The target is 2,4-dihydroxyhept-2-ene-1,7-dioic acid aldolase from Alphaproteobacteria, possibly a single domain of it.

Target sequence: MTRSATTTIHSTKAGSYLQQLCKHFGHKVEADFTPNSGWIKFGFGRADLSAEPDCLKMTATSDDPQALATLKQVLASHLERFAFREDLRIDWKE

Starting nanobody, numbered sequentially along the chain: QVQLQESGGGLVQAGGSLRLSCAASGRTSDIEFMGWYRQAPGKERELVATIFDDGDTQYADSVRGRFTIARDNAKNTVYLQMNSLNPEDTAVYYCNADVLDLRRGVLDDYWGQGTQVTVSS

All structures and binding outcomes here are computed, and none has been measured.

## Mutant 1: F33M

Per the model, F33M probably leaves recognition of the target intact. In CDR1 of the binder, F33 packs against target H78 and R81, whereas methionine reaches only R81. The aromatic ring and its contact with H78 appear dispensable. The starting sequence remains the working design.

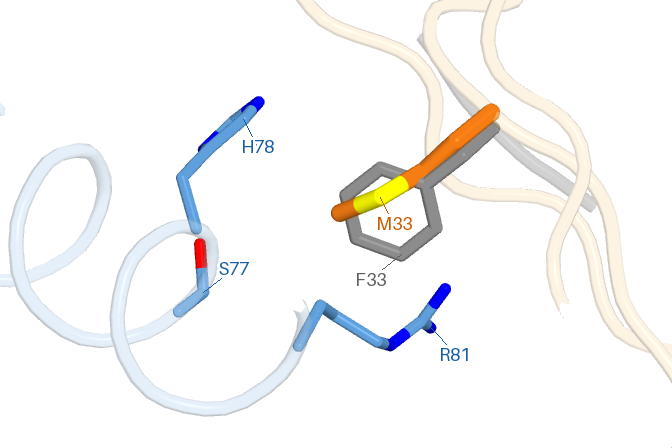
F33M near target S77, H78 and R81, with the old side chain in gray, the new one in orange and target residues in blue. Throughout, dashed lines are the polar contacts of just the one model drawn; the discussion ignores those that don't recur across predictions.

## Mutant 2: L102F, G105R, L107F

Following L102F, G105R and L107F in CDR3, predicted binding is essentially unaltered. F102 keeps the leucine's contacts with target K28 and F42 and adds F25 and V29, while F107 extends from target Q73 and V74 to S77. R105 trades a backbone hydrogen bond to target T70 for packing on F44 and A67 and a salt bridge with D64. Elsewhere, binder D54 loses contact with target H27. The larger side chains fit but together bring no net gain, and none is retained.

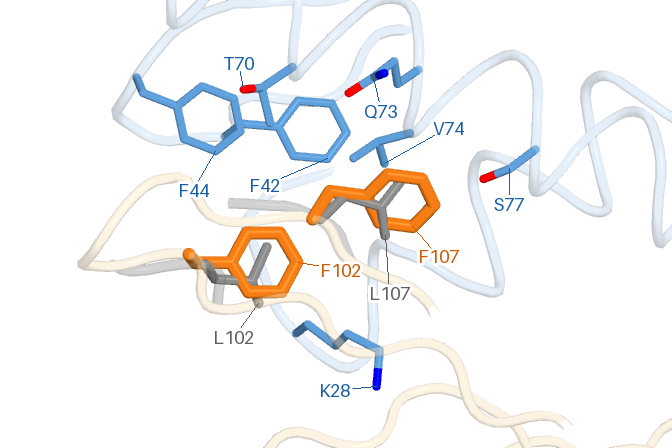
L102F and L107F with target K28, F42, F44, T70, Q73, V74 and S77.

## Mutant 3: Y59F

With Y59F applied, binding is expected to be maintained. This CDR2 residue hydrogen-bonds to target R85 through its backbone, and phenylalanine does the same, which would explain why the hydroxyl is not missed. The working design keeps Y59.

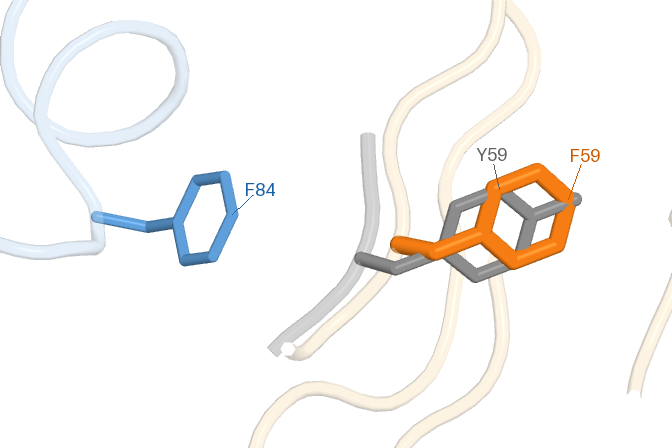
Y59F beside target F84.

## Mutant 4: D53S

D53S is modelled as a binder equivalent to the working design. The salt bridge from this CDR2 position to target K28 becomes a hydrogen bond, and binder E32 gains packing against target H24. A neutral polar partner for the lysine seems sufficient, perhaps because E32 also offers it a negative charge. The mutation is not adopted.

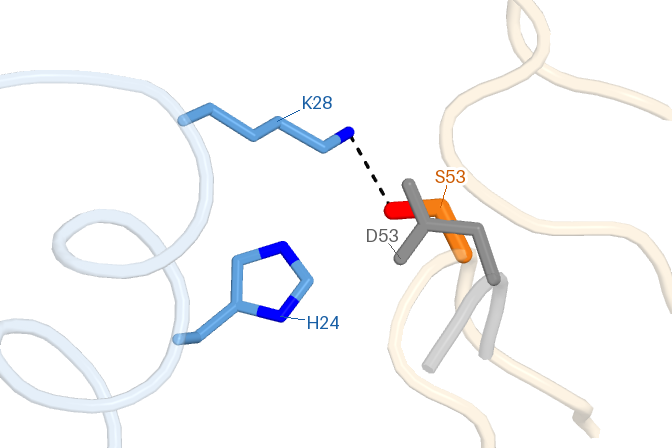
D53S with target H24 and K28.

## Mutant 5: L107I

The L107I form is predicted to perform on a par with the working design. Isoleucine in CDR3 still packs on target V74 but no longer on Q73, and the backbone hydrogen bond from binder G105 to target T70 disappears. Hydrophobic cover of V74 may matter more than the side chain's exact shape. L107 stays.

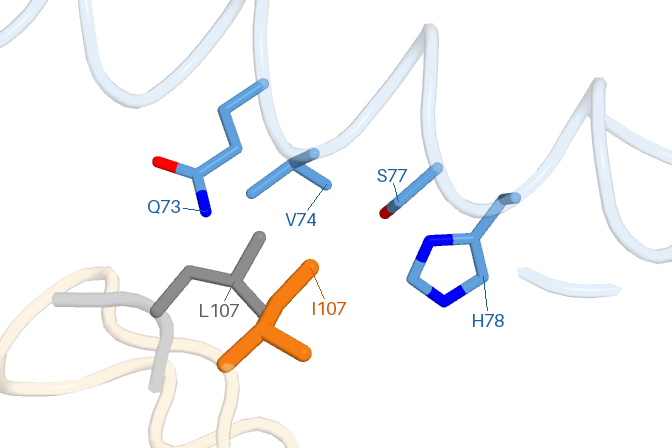
L107I with target Q73, V74, S77 and H78.

## Mutant 6: Y59G, L102V, G105N

Per the model, combining Y59G, L102V and G105N probably impairs recognition. The original residues contact target R85, K28 and F42, and T70, respectively, but the mutant cannot be placed reliably, so its contacts are unknown. Valine may be too short to reach F42, and glycine may loosen CDR2, although no single mutation can be blamed. The set is discarded.

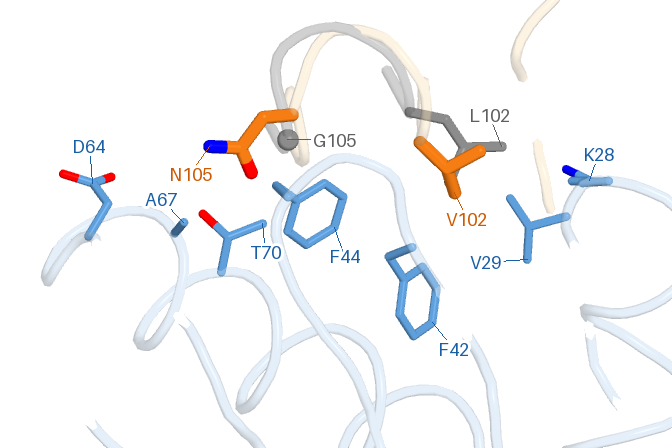
L102V and G105N with target K28, V29, F42, F44, D64, A67 and T70.

## Mutant 7: G105Y

Following G105Y, computed binding is about the same. Tyrosine preserves the backbone hydrogen bond to target T70 and adds packing on F44, A67 and T70, while binder D61 stops packing on target R85. There is evidently room for a ring here, but the added contact yields no overall benefit, and the working design is unchanged.

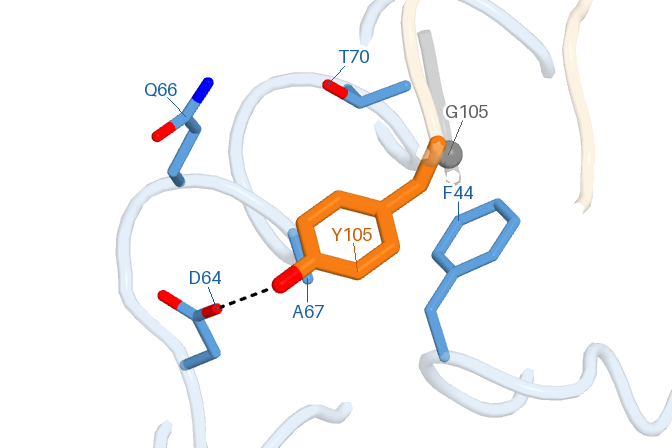
G105Y with target F44, D64, Q66, A67 and T70.

## Mutant 8: D53Y, L100Q, L102G

With D53Y, L100Q and L102G applied, binding is predicted to be sharply reduced, and no dependable complex emerges. The mutations remove a charged partner of target K28, put a polar amide where leucine covered V74, and delete the side chain lying on K28 and F42. Loss of hydrophobic packing by CDR3 is a plausible cause, though the effects cannot be separated. None is kept.

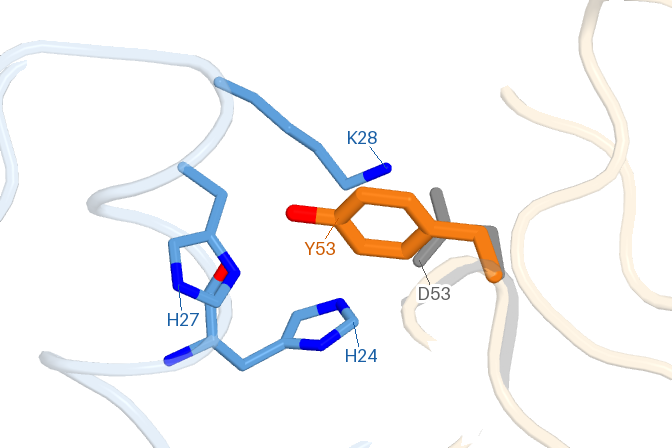
D53Y, overlaid on the earlier design's pose, with target H24, H27 and K28.

## Mutant 9: L102R

L102R is modelled as a severely compromised binder, with no trustworthy pose. Leucine packs on target F42 and K28, so arginine would bring a positive charge to a largely nonpolar spot beside a lysine. Both the cost of burying that charge and repulsion from K28 could contribute. L102 is retained.

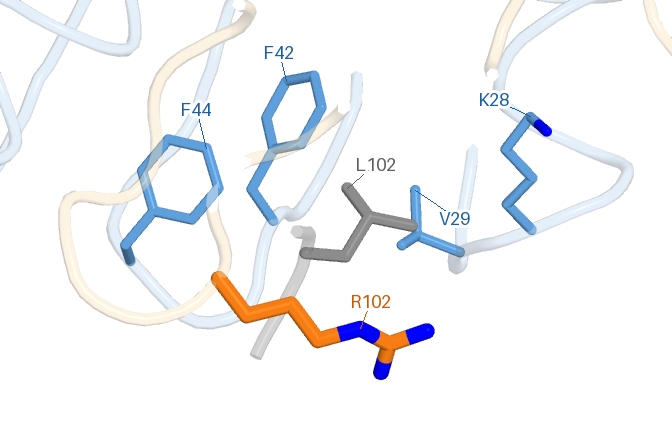
L102R, overlaid on the earlier design's pose, with target K28, V29, F42 and F44.

## Mutant 10: L102E

The L102E form is predicted to perform worse than the working design, and its placement is also uncertain. Glutamate could in principle pair with target K28, yet it does not replace the leucine's packing on K28 and F42. Since either charge is unfavorable and phenylalanine is tolerated in mutant 2, the site appears to need a sizeable hydrophobic group. Leucine again stays.

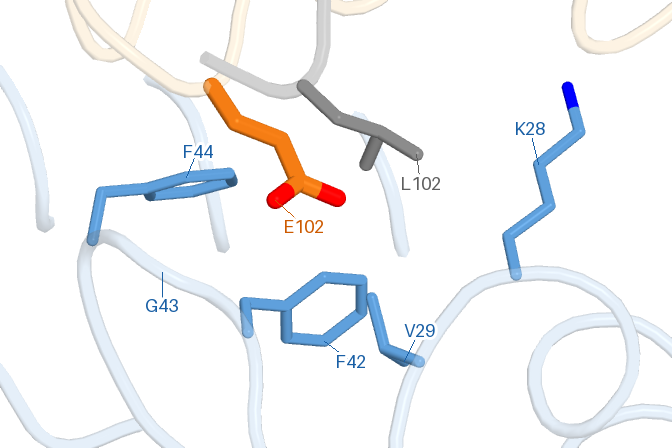
L102E with target K28, V29, F42, G43 and F44.

## Mutant 11: E32N, N96V, G105T

Per the model, E32N, N96V and G105T together probably weaken recognition. In CDR1, E32 hydrogen-bonds to target H24 and H78 and forms a salt bridge with K28, while N96 in CDR3 hydrogen-bonds to target R81. Asparagine is shorter than glutamate and uncharged, valine has no polar side-chain group, and threonine adds a branch near target T70. Any of these could matter, and the mutant gives no reliable pose to distinguish them. The set is dropped.

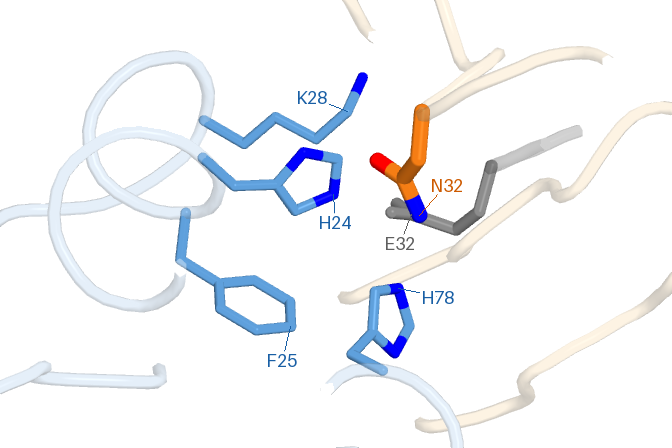
E32N with target H24, F25, K28 and H78.

## Mutant 12: G105A

Following G105A, predicted binding is enhanced. Alanine keeps the backbone hydrogen bond to target T70 and sets a methyl group against F44 and A67. It may fill a small nonpolar gap and stiffen CDR3 at little steric cost. Tyrosine reaches the same residues without a gain, so contacts alone do not explain the difference. G105A enters the working design.

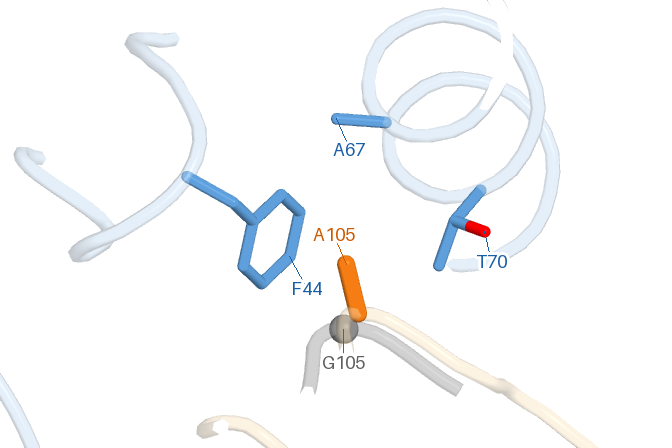
G105A with target F44, A67 and T70.

## Mutant 13: D53S

With D53S applied to the A105 background, binding is expected to be maintained. The salt bridge to target K28 is lost, and this time serine only grazes H24 and K28. Even the hydrogen bond seen in mutant 4 therefore seems unnecessary. The working design keeps D53.

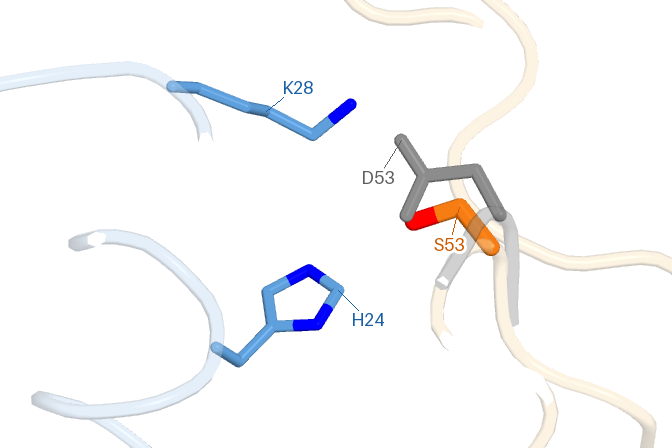
D53S beside target H24 and K28.

## Mutant 14: F33S

F33S behaves in the model as a binder comparable to the working design. Packing on target H78 and R81 gives way to a hydrogen bond with R81, and binder D98 gains a salt bridge to the same arginine. These polar contacts may compensate for the missing ring. The mutation is not carried forward.

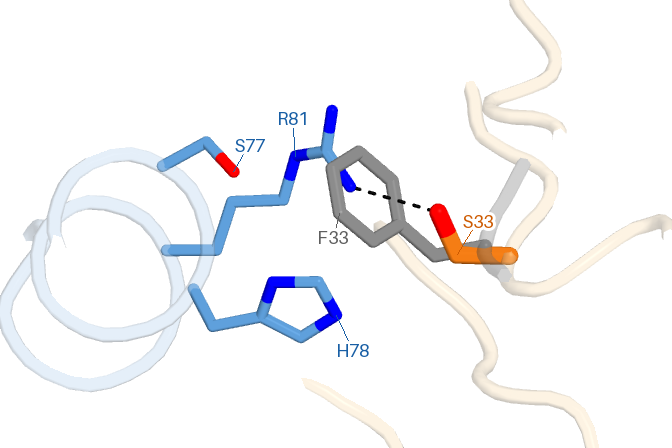
F33S with target S77, H78 and R81.

## Mutant 15: Q58E

The Q58E form is predicted to perform better than the working design. Glutamate in CDR2 retains the glutamine's packing on target F84 and adds a salt bridge with R85. The two side chains have nearly the same shape, so the charge is the likely source of the gain, and it may also offset binder R64, which starts out close to target R85. Q58E joins G105A in the working design.

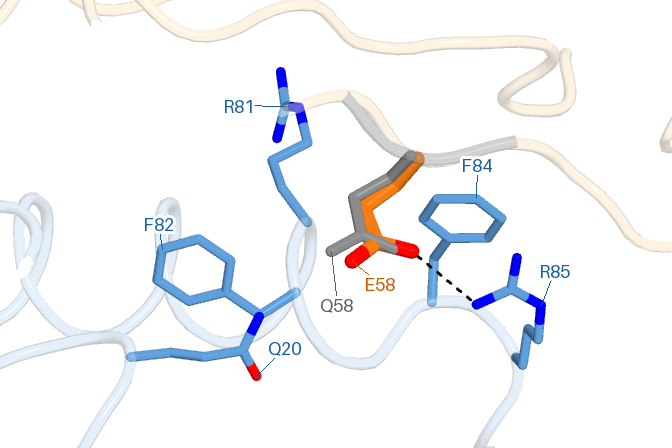
Q58E with target Q20, R81, F82, F84 and R85.

## Mutant 16: D54S, D98L, V99A

Per the model, D54S in CDR2 with D98L and V99A in CDR3 probably enhances recognition greatly. Position 54 goes from brushing target H24 and H27 to no stable contact, position 98 shifts from the fringe of target S77 and R81 to that of S77 and H78, and position 99 has no lasting contact in either form. Binder L102 gains packing on target V29, while binder E32 and F52 lose packing on target K28 and H24, respectively.

These small changes do not account for so large an effect. Altered loop conformation or the removal of poorly paired charges at the rim could contribute, but no mutation can be credited individually. All three are carried forward.

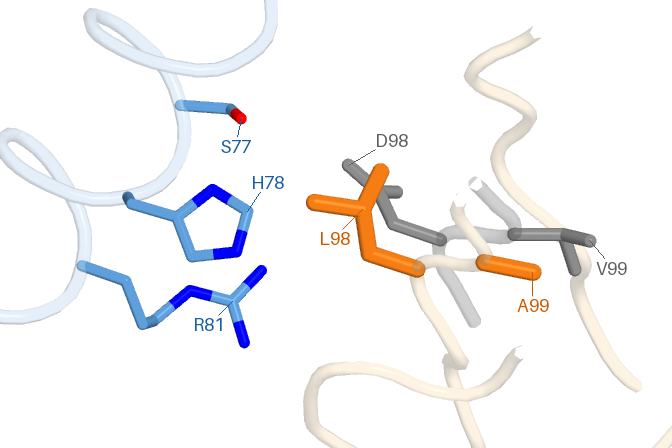
D98L and V99A with target S77, H78 and R81.

## Mutant 17: D53S

Following D53S in this updated background, computed binding is again essentially unaltered. Aspartate here makes a hydrogen bond to target H24 as well as the salt bridge with K28, whereas serine is only marginally in contact with either. These interactions seem to contribute little on balance, and D53 remains.

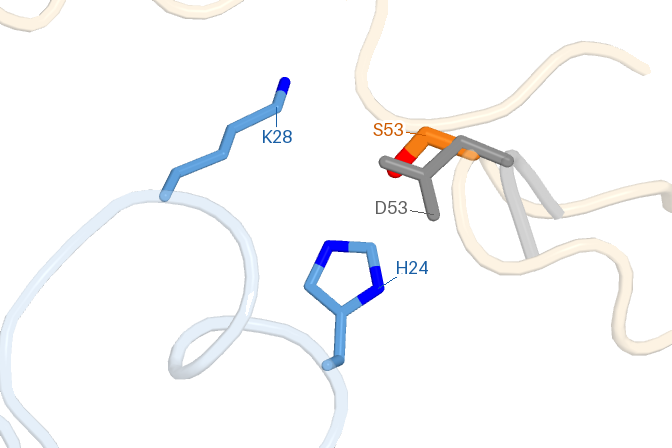
D53S next to target H24 and K28.

## Final design and target preferences

The best design is mutant 16, which carries D54S, Q58E, D98L, V99A and G105A. It has a confidently modelled interface and is predicted to bind far better than the starting nanobody.

Final sequence: QVQLQESGGGLVQAGGSLRLSCAASGRTSDIEFMGWYRQAPGKERELVATIFDSGDTEYADSVRGRFTIARDNAKNTVYLQMNSLNPEDTAVYYCNALALDLRRAVLDDYWGQGTQVTVSS

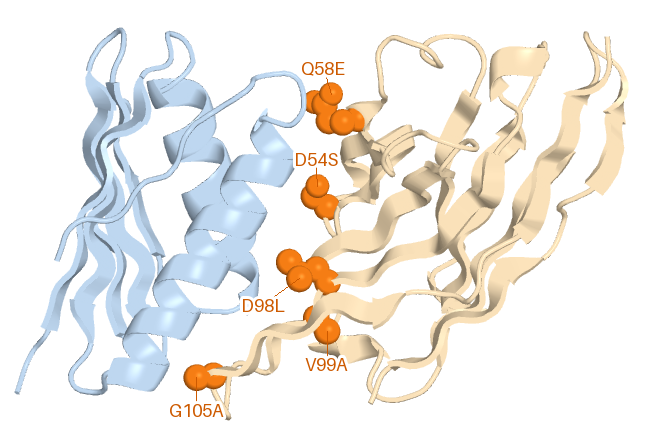
The final complex, with the target in pale blue, the binder in pale orange and side chains that differ from the start as orange spheres.

The predictions favor a hydrophobic CDR3 over the target's nonpolar patch. The clearest requirement is at binder position 102, where leucine lies on target K28, V29 and F42 and phenylalanine also appears acceptable. Binder L100 and L107 cover target V74, with isoleucine tolerated at 107. At 105, alanine is the preferred residue among those tried, packing on target F44 while its backbone bonds to T70.

The target's basic residues are met by acidic and polar partners. Glutamate at binder position 58 is favored beside target R85, and binder E32 engages target H24, K28 and H78. Target R81 takes hydrogen bonds from binder Y37, T50 and N96, while binder L47 and F52 pack on R81 and on F84 and F82, respectively. Of the residues in this network, only position 58 is tested alone. Binder positions 33, 53 and 59 tolerate the single substitutions tried, and S54, L98 and A99 are favored as a set.

The predictions argue most directly against a charge of either sign at binder position 102. They also disfavor combinations that shrink this residue or strip the polar contacts of E32 and N96, and they show no reward for simply adding bulk to CDR3.